# Side-chain swaps in a nanobody against an Mrr domain protein

The surface this nanobody covers is a largely hydrophobic patch, made of short strands, their neighbouring loops and the end of a helix, with several backbone groups open for hydrogen bonding. It belongs to a restriction endonuclease type IV Mrr domain-containing protein, and the sequence here may be just one domain of it. All structures and binding outcomes are computed, and none has been checked by experiment.

Target sequence: MNETDSTRYGPGSPEAMAAAALAEHLGTALRPRRLTLADGTAVEVEAMDAEGTVVAQFVLNGGAVKSTLRNKVAADLFKLVWVRQALVPDARAVLCVSPTVATLLARRGWLAAAARDLRITVVVVQGPGHVEPLTESSGP

Starting nanobody: EVQLQASGGGLVQAGGSLRLSCAASRSLSSFYYMGWYRQAPGKQRELVASITSGDNTYYPDSVKGRFAISRDNAENTVYLQMNSLKPEDTAVYYCNTRTVLGREFWGQGTQVTVSS

Modelled complex:
Amino acid sequence: MNETDSTRYGPGSPEAMAAAALAEHLGTALRPRRLTLADGTAVEVEAMDAEGTVVAQFVLNGGAVKSTLRNKVAADLFKLVWVRQALVPDARAVLCVSPTVATLLARRGWLAAAARDLRITVVVVQGPGHVEPLTESSGP
Amino acid sequence: EVQLQASGGGLVQAGGSLRLSCAASRSLSSFYYMGWYRQAPGKQRELVASITSGDNTYYPDSVKGRFAISRDNAENTVYLQMNSLKPEDTAVYYCNTRTVLGREFWGQGTQVTVSS
Repeated sequence: MNETDSTRYGPGSPEAMAAAALAEHLGTALRPRRLTLADGTAVEVEAMDAEGTVVAQFVLNGGAVKSTLRNKVAADLFKLVWVRQALVPDARAVLCVSPTVATLLARRGWLAAAARDLRITVVVVQGPGHVEPLTESSGP
Repeated sequence: EVQLQASGGGLVQAGGSLRLSCAASRSLSSFYYMGWYRQAPGKQRELVASITSGDNTYYPDSVKGRFAISRDNAENTVYLQMNSLKPEDTAVYYCNTRTVLGREFWGQGTQVTVSS
């Protein structure tokens, strides 16, 4: 099997660190996965375990918060809902965010409320080995 | 390792029906995708029906309304109900499954022959 970027994170990347922290938190190894549908369409999931019990997307942006970041969060929420519903219905769906993105979600609430209502767990990666629920790190 | 056993093919008159079965050696919950494909002599293998673990189905126009895919998780079996069969449906039919690890499994084919 080829060792390609589609099945491994780049060494030292934010995604590699986040996936490792999330994997420790959830007790299962995570890798990026590509799932091919009947019509040849492929969907890429940034983190999934071997049994399809966890599906996750990462929004790890730092720096200034821009409106395009909200669009990325919304797109990832949609992907998680659809992938779970269509392909891995028993999976736990997780949105894994940086502290910067967590602050955005706390201040502009409806995406966090939508994630909650759609049963997507939002977690914050504070650093290596350190993941916590969004609600504990939120503030105005 | 996954083994898929396809069965239920045979000879049938045009307008008739057949139901194909594909028994899997492990739980269907192991697969995000299950599909039926067919290949006529001299033709490329083509999809005729698929179902995801979330029960989303797909059919190409050539069989839509005539074929129905379903599954029985208790029996680890995927079915293809084929109604209103036509001579052009004559082919070897194969079942296919896929796992999140990127593994793809194919059953042995079962021959369907539709006489006019």

Numbering runs sequentially along each chain, with no antibody scheme. At the start, the binder's CDR1 lies against target L35, T36, A38 and L87. CDR2 meets the helix end at target A86, L87 and P89, while CDR3 reaches L35, T36, M48, A50 and G52. Every swap is in the binder, and each mutant is built on the best design so far.

## 1. S50A and L101I

Predicted binding is greatly improved over the starting design. In CDR2, position 50 only grazes target A38, whether it is serine or alanine. In CDR3, L101 rests against target A50, and isoleucine keeps that contact while also reaching target R33. Binder S53 loses its hydrogen bond to the target L87 backbone.

Alanine may suit its nonpolar neighbour better, and isoleucine may fit the patch more fully, but the credit cannot be divided between them. Both swaps carry forward.

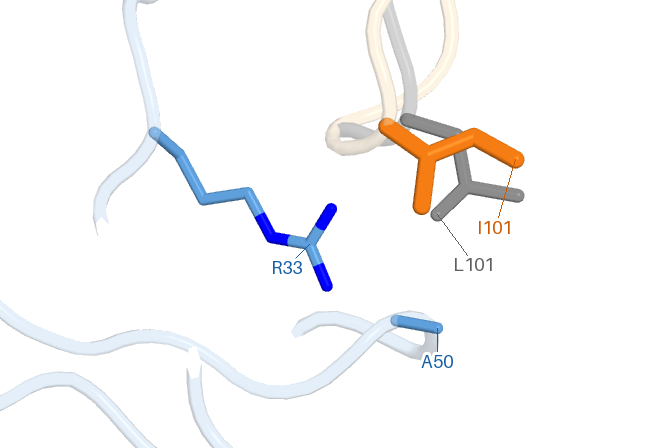
L101I beside target R33 and A50, with the old side chain in gray, the new one in orange and target residues in blue. Each close-up shows one of several predicted models, with close polar atoms joined by dashes; the text follows the consensus of the predictions, so the two can differ.

## 2. S53V and Y58F

This mutant scores far below the best design so far. Of the two CDR2 residues, S53 lightly touches target A86, L87 and P89, and Y58 leans on target A38. The mutant has no reliable placement on the target, so there are no new contacts to read. A branched valine might crowd the helix end, or the tyrosine hydroxyl might matter. Neither swap is kept.

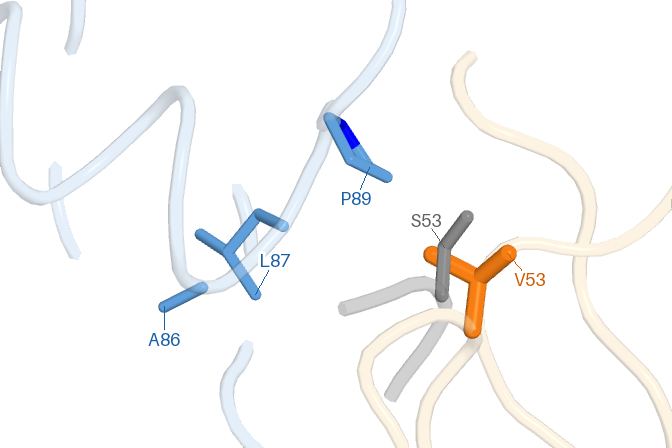
S53V with target A86, L87 and P89.

## 3. Y58K

This swap is predicted to weaken binding sharply. The tyrosine in CDR2 offers a broad face to the methyl group of target A38, and with lysine the binding mode becomes uncertain. A flexible, charged chain is probably a poor substitute for that ring, so Y58 stays.

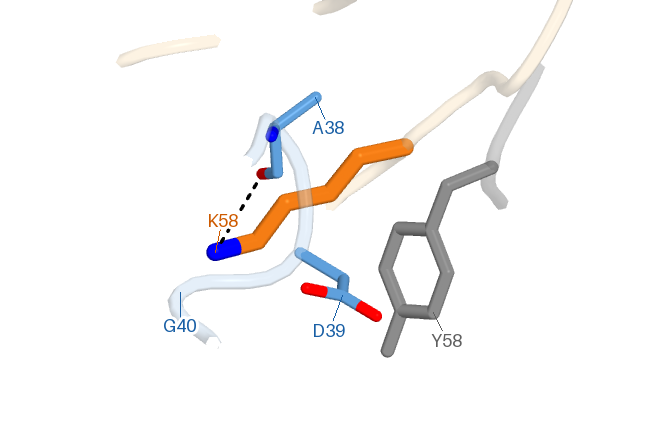
Y58K near target A38, D39 and G40.

## 4. G54R

Arginine here makes a much poorer predicted binder. G54 in CDR2 forms a backbone-to-backbone hydrogen bond with target A86, and the mutant has no dependable pose. Glycine allows a close approach and backbone angles that other residues find costly, and arginine could interfere with either. The swap is dropped.

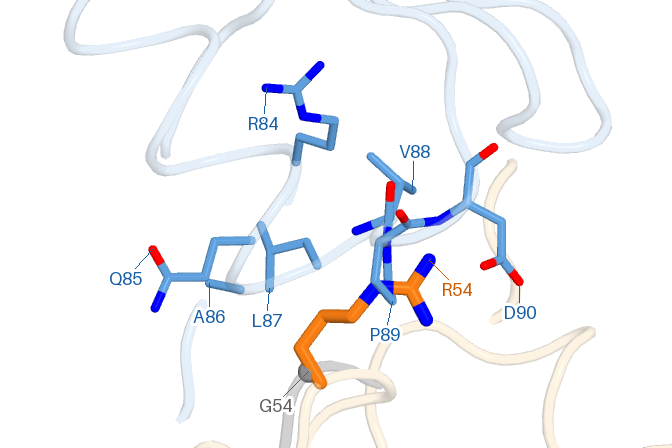
G54R laid onto the earlier design's pose, beside target R84 through D90.

## 5. G54Y and N56D

Predicted binding is heavily reduced. Before these CDR2 swaps, G54 bonds to the target A86 backbone and N56 just brushes the same residue. Afterwards, the complex cannot be modelled with confidence.

Bulk at 54 is a suspect again, although a negative charge near the carbonyls at the helix end could also hurt. Both swaps are discarded.

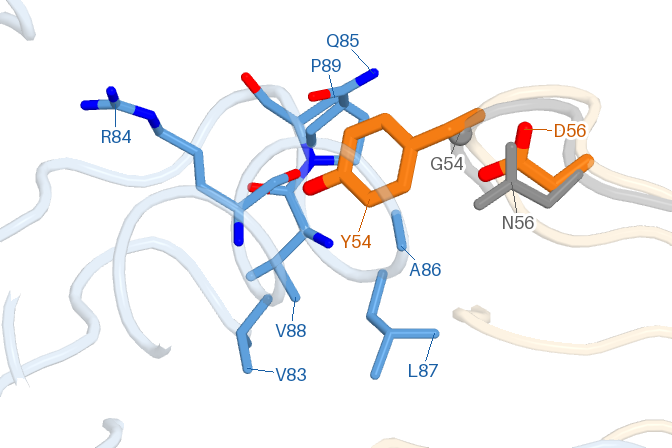
G54Y and N56D laid onto the earlier design's pose, near target V83 through P89.

## 6. Y32F and N56K

The pair scores well below the best design so far. Y32 in CDR1 sits against target L35 and L87 and hydrogen-bonds to the T36 backbone, while N56 in CDR2 only skims target A86. No convincing pose emerges for the mutant.

Phenylalanine keeps the ring's bulk without its hydroxyl, and lysine adds length and charge. Either could be responsible, and neither carries forward.

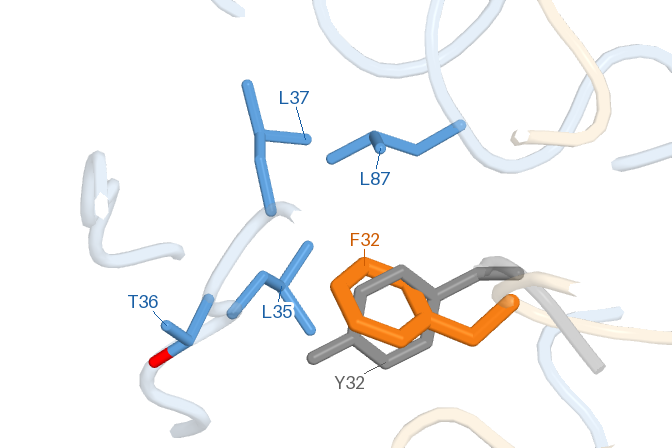
Y32F among target L35, T36, L37 and L87.

## 7. R98S

A large drop in predicted binding follows this swap. R98 in CDR3 hydrogen-bonds to the target T36 backbone, whereas the serine mutant finds no trustworthy position on the target. Serine can form hydrogen bonds too, but it is probably too short to reach this strand. Arginine stays.

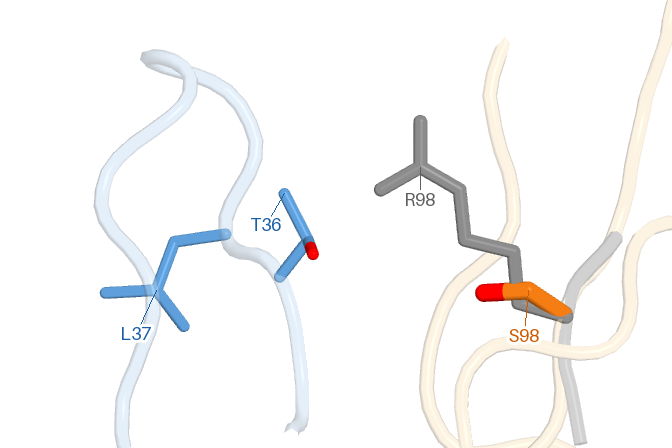
R98S laid onto the earlier design's pose, near target T36 and L37.

## 8. Y32H

The histidine mutant is a far poorer predicted binder. Its placement is unresolved, leaving no clear counterpart to tyrosine's contacts with target L35, L87 and the T36 backbone. Histidine's more polar ring is plausibly a bad match for two leucines, and the swap is set aside.

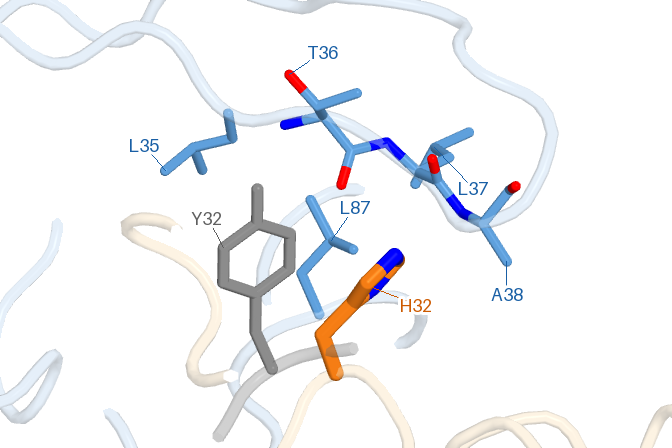
Y32H with target L35, T36, L37, A38 and L87.

## 9. Y33D

Aspartate is predicted to weaken binding severely. Y33 in CDR1 covers target A38, and the mutant yields no reliable complex. The swap trades a large ring for a short acid beside a nonpolar residue, with the acidic target D39 next along the chain. Lost surface and unfavourable charge could both contribute, so Y33 remains.

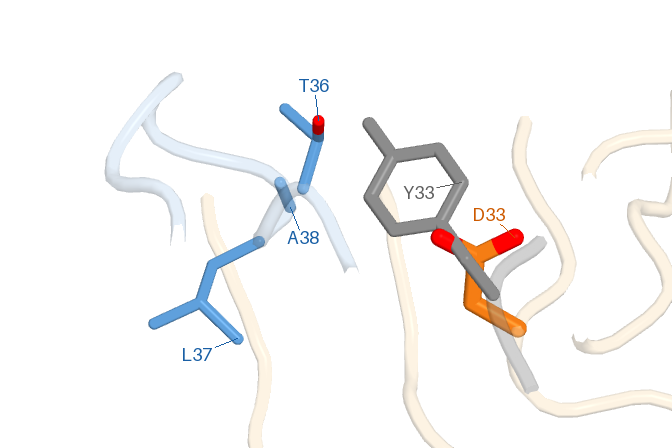
Y33D beside target T36, L37 and A38.

## 10. G54V

This mutant also scores far below the best design so far. Glycine's backbone bond to target A86 gives way to an uncertain pose. Valine is uncharged and much smaller than arginine, which suggests that even modest bulk is hard to accommodate in this part of CDR2. Glycine is retained.

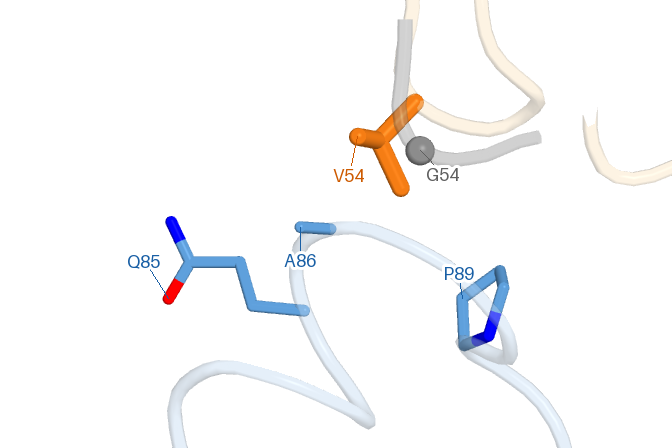
G54V near target Q85, A86 and P89.

## 11. Y32L

Predicted binding is improved. Leucine keeps the CDR1 contacts with target L35 and L87 but gives up the hydrogen bond to the T36 backbone, so that bond is dispensable in this design.

Other contacts shift as well. Framework Y37 gains a hydrogen bond to the target A38 backbone, framework L47 reaches target D39, and binder S53 forms a backbone-to-backbone bond with target A86. Meanwhile, binder Y58 leaves target A38, and binder V100 loses target L35 and A50.

A compact aliphatic side chain may nest between the two leucines better than a ring does, letting the nanobody settle differently. Y32L joins the best design so far.

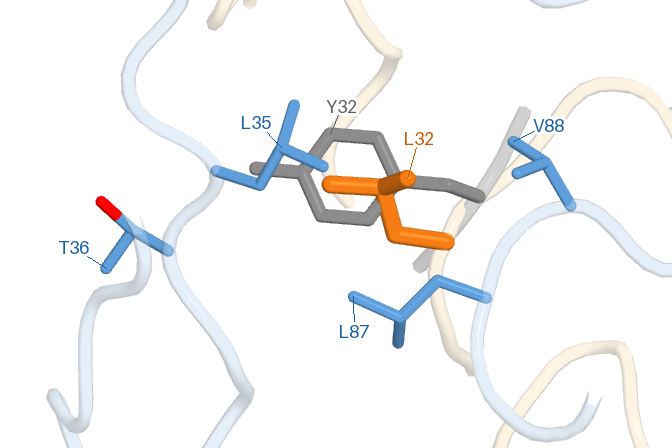
Y32L among target L35, T36, L87 and V88.

## 12. Y33F and G54I

Together, these swaps greatly reduce predicted binding. In the best design so far, Y33 in CDR1 lies against target L37 and A38, and G54 in CDR2 hydrogen-bonds through its backbone to target Q85 and A86. The mutant cannot be placed reliably.

Earlier results make the extra bulk at 54 the likelier cause, but this pair cannot show what losing the Y33 hydroxyl does. Neither swap is kept.

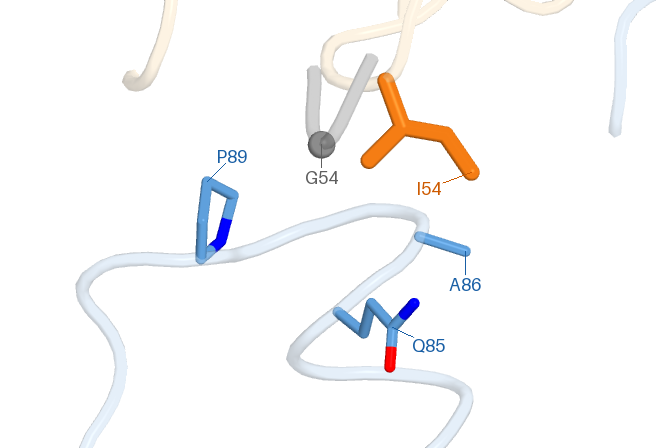
G54I, one swap of the pair, with target Q85, A86 and P89.

## 13. S29Q

Predicted binding is essentially unchanged. S29 in CDR1 has no consistent contact with the target, while the longer glutamine reaches target D90 and forms a hydrogen bond. A bond at the rim may gain little because water competes for both partners. The best design so far keeps serine.

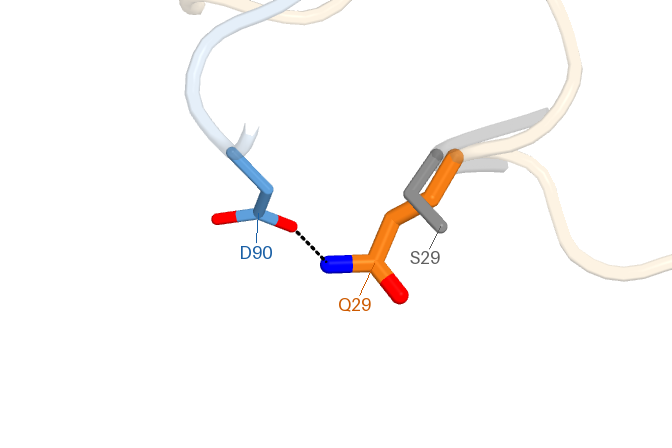
S29Q and target D90.

## 14. G54I

On its own, this swap gives a much poorer predicted binder. Glycine's backbone bonds to target Q85 and A86 are again replaced by an unresolved pose. G54I is therefore enough to explain the loss in mutant 12, leaving the effect of Y33F unknown. As with valine, the branched side chain probably obstructs the close backbone approach, and it is dropped.

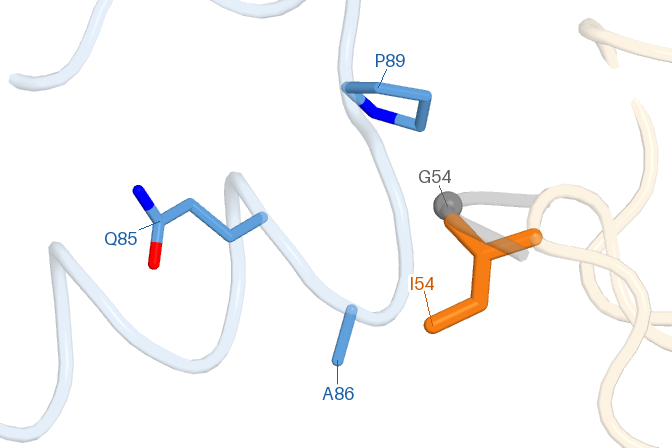
G54I beside target Q85, A86 and P89.

## 15. Y33R and G102K

This combination is predicted to weaken binding by a wide margin. Y33 in CDR1 contacts target L37 and A38, and G102 in CDR3 makes only glancing contact with target E3. The mutant has no dependable binding mode.

Target D39 and E3 might look like partners for the new positive charges. However, arginine removes a ring from a nonpolar contact, and lysine may restrict the CDR3 loop. The two effects cannot be separated, and both swaps are discarded.

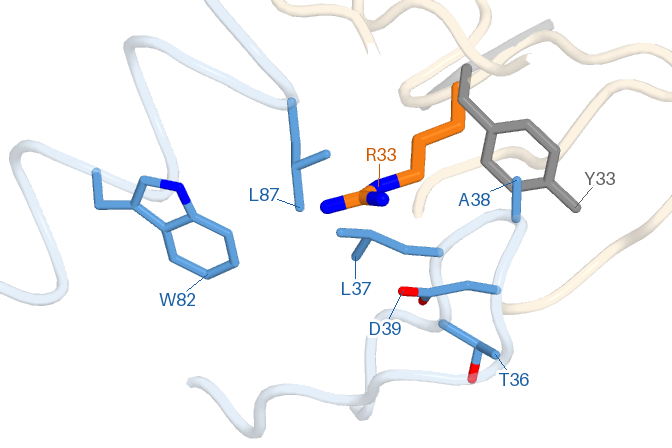
Y33R laid onto the earlier design's pose, near target T36 through D39, W82 and L87.

## 16. L32V

Valine scores far below leucine. L32 in CDR1 bridges target L35 and L87, and the mutant has no convincing pose. Valine is one carbon smaller and branches closer to the backbone, so it probably cannot span the same space. Hydrophobicity alone seems insufficient here, and leucine stays.

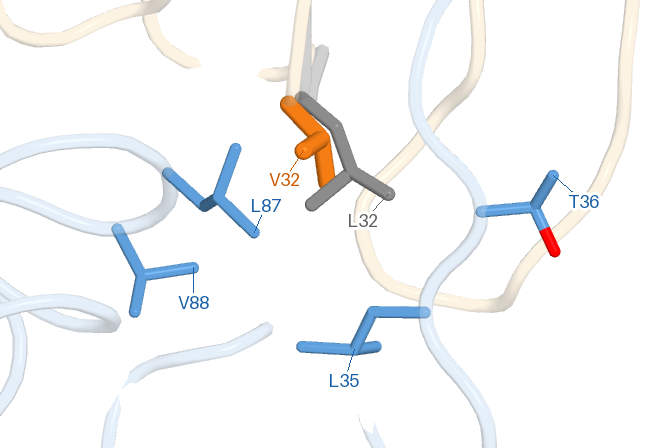
L32V laid onto the earlier design's pose, with target L35, T36, L87 and V88.

## What this target wants from a binder

The best design overall is mutant 11, which carries Y32L, S50A and L101I. It is a far better predicted binder than the starting nanobody, and its interface is modelled with confidence.

Final nanobody: EVQLQASGGGLVQAGGSLRLSCAASRSLSSFLYMGWYRQAPGKQRELVAAITSGDNTYYPDSVKGRFAISRDNAENTVYLQMNSLKPEDTAVYYCNTRTVIGREFWGQGTQVTVSS

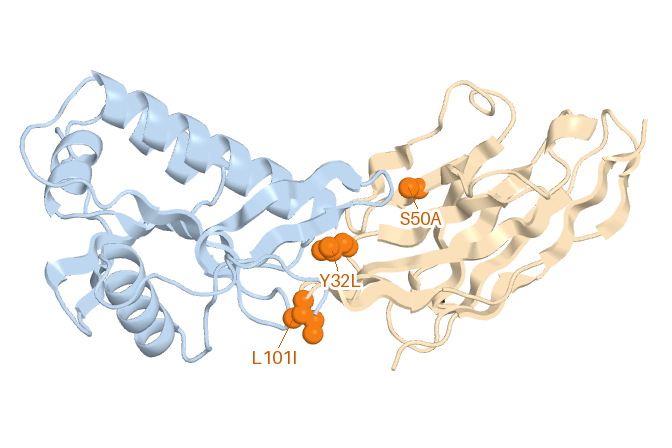
The final complex, with the target in pale blue, the binder in pale orange and the side chains that differ from the start as orange spheres.

The predictions favor a well-fitted hydrophobic side chain between target L35 and L87, and leucine is the best of those tried at binder position 32. Around target L37, A38 and D39, they favor the broad contacts of binder Y33, Y37 and L47. Tyrosine is also worth keeping at binder position 58, although its direct contact is gone in the final model.

At the helix end, the models favor a close-lying CDR2 with glycine at 54. Binder T52, S53 and G54 hydrogen-bond to the target A86 backbone, and binder G54 and N56 bond to target Q85. In CDR3, the long R98 lies against target T36, V100 covers target M48 and G52, and I101 meets target A50. The support for isoleucine at 101 and alanine at binder position 50 applies only to the pair.

The predictions argue against bulk at 54, histidine or valine at 32, aspartate at 33, lysine at 58 and shortening R98 to serine. An extra hydrogen bond at the rim, as with S29Q, brings no clear predicted gain.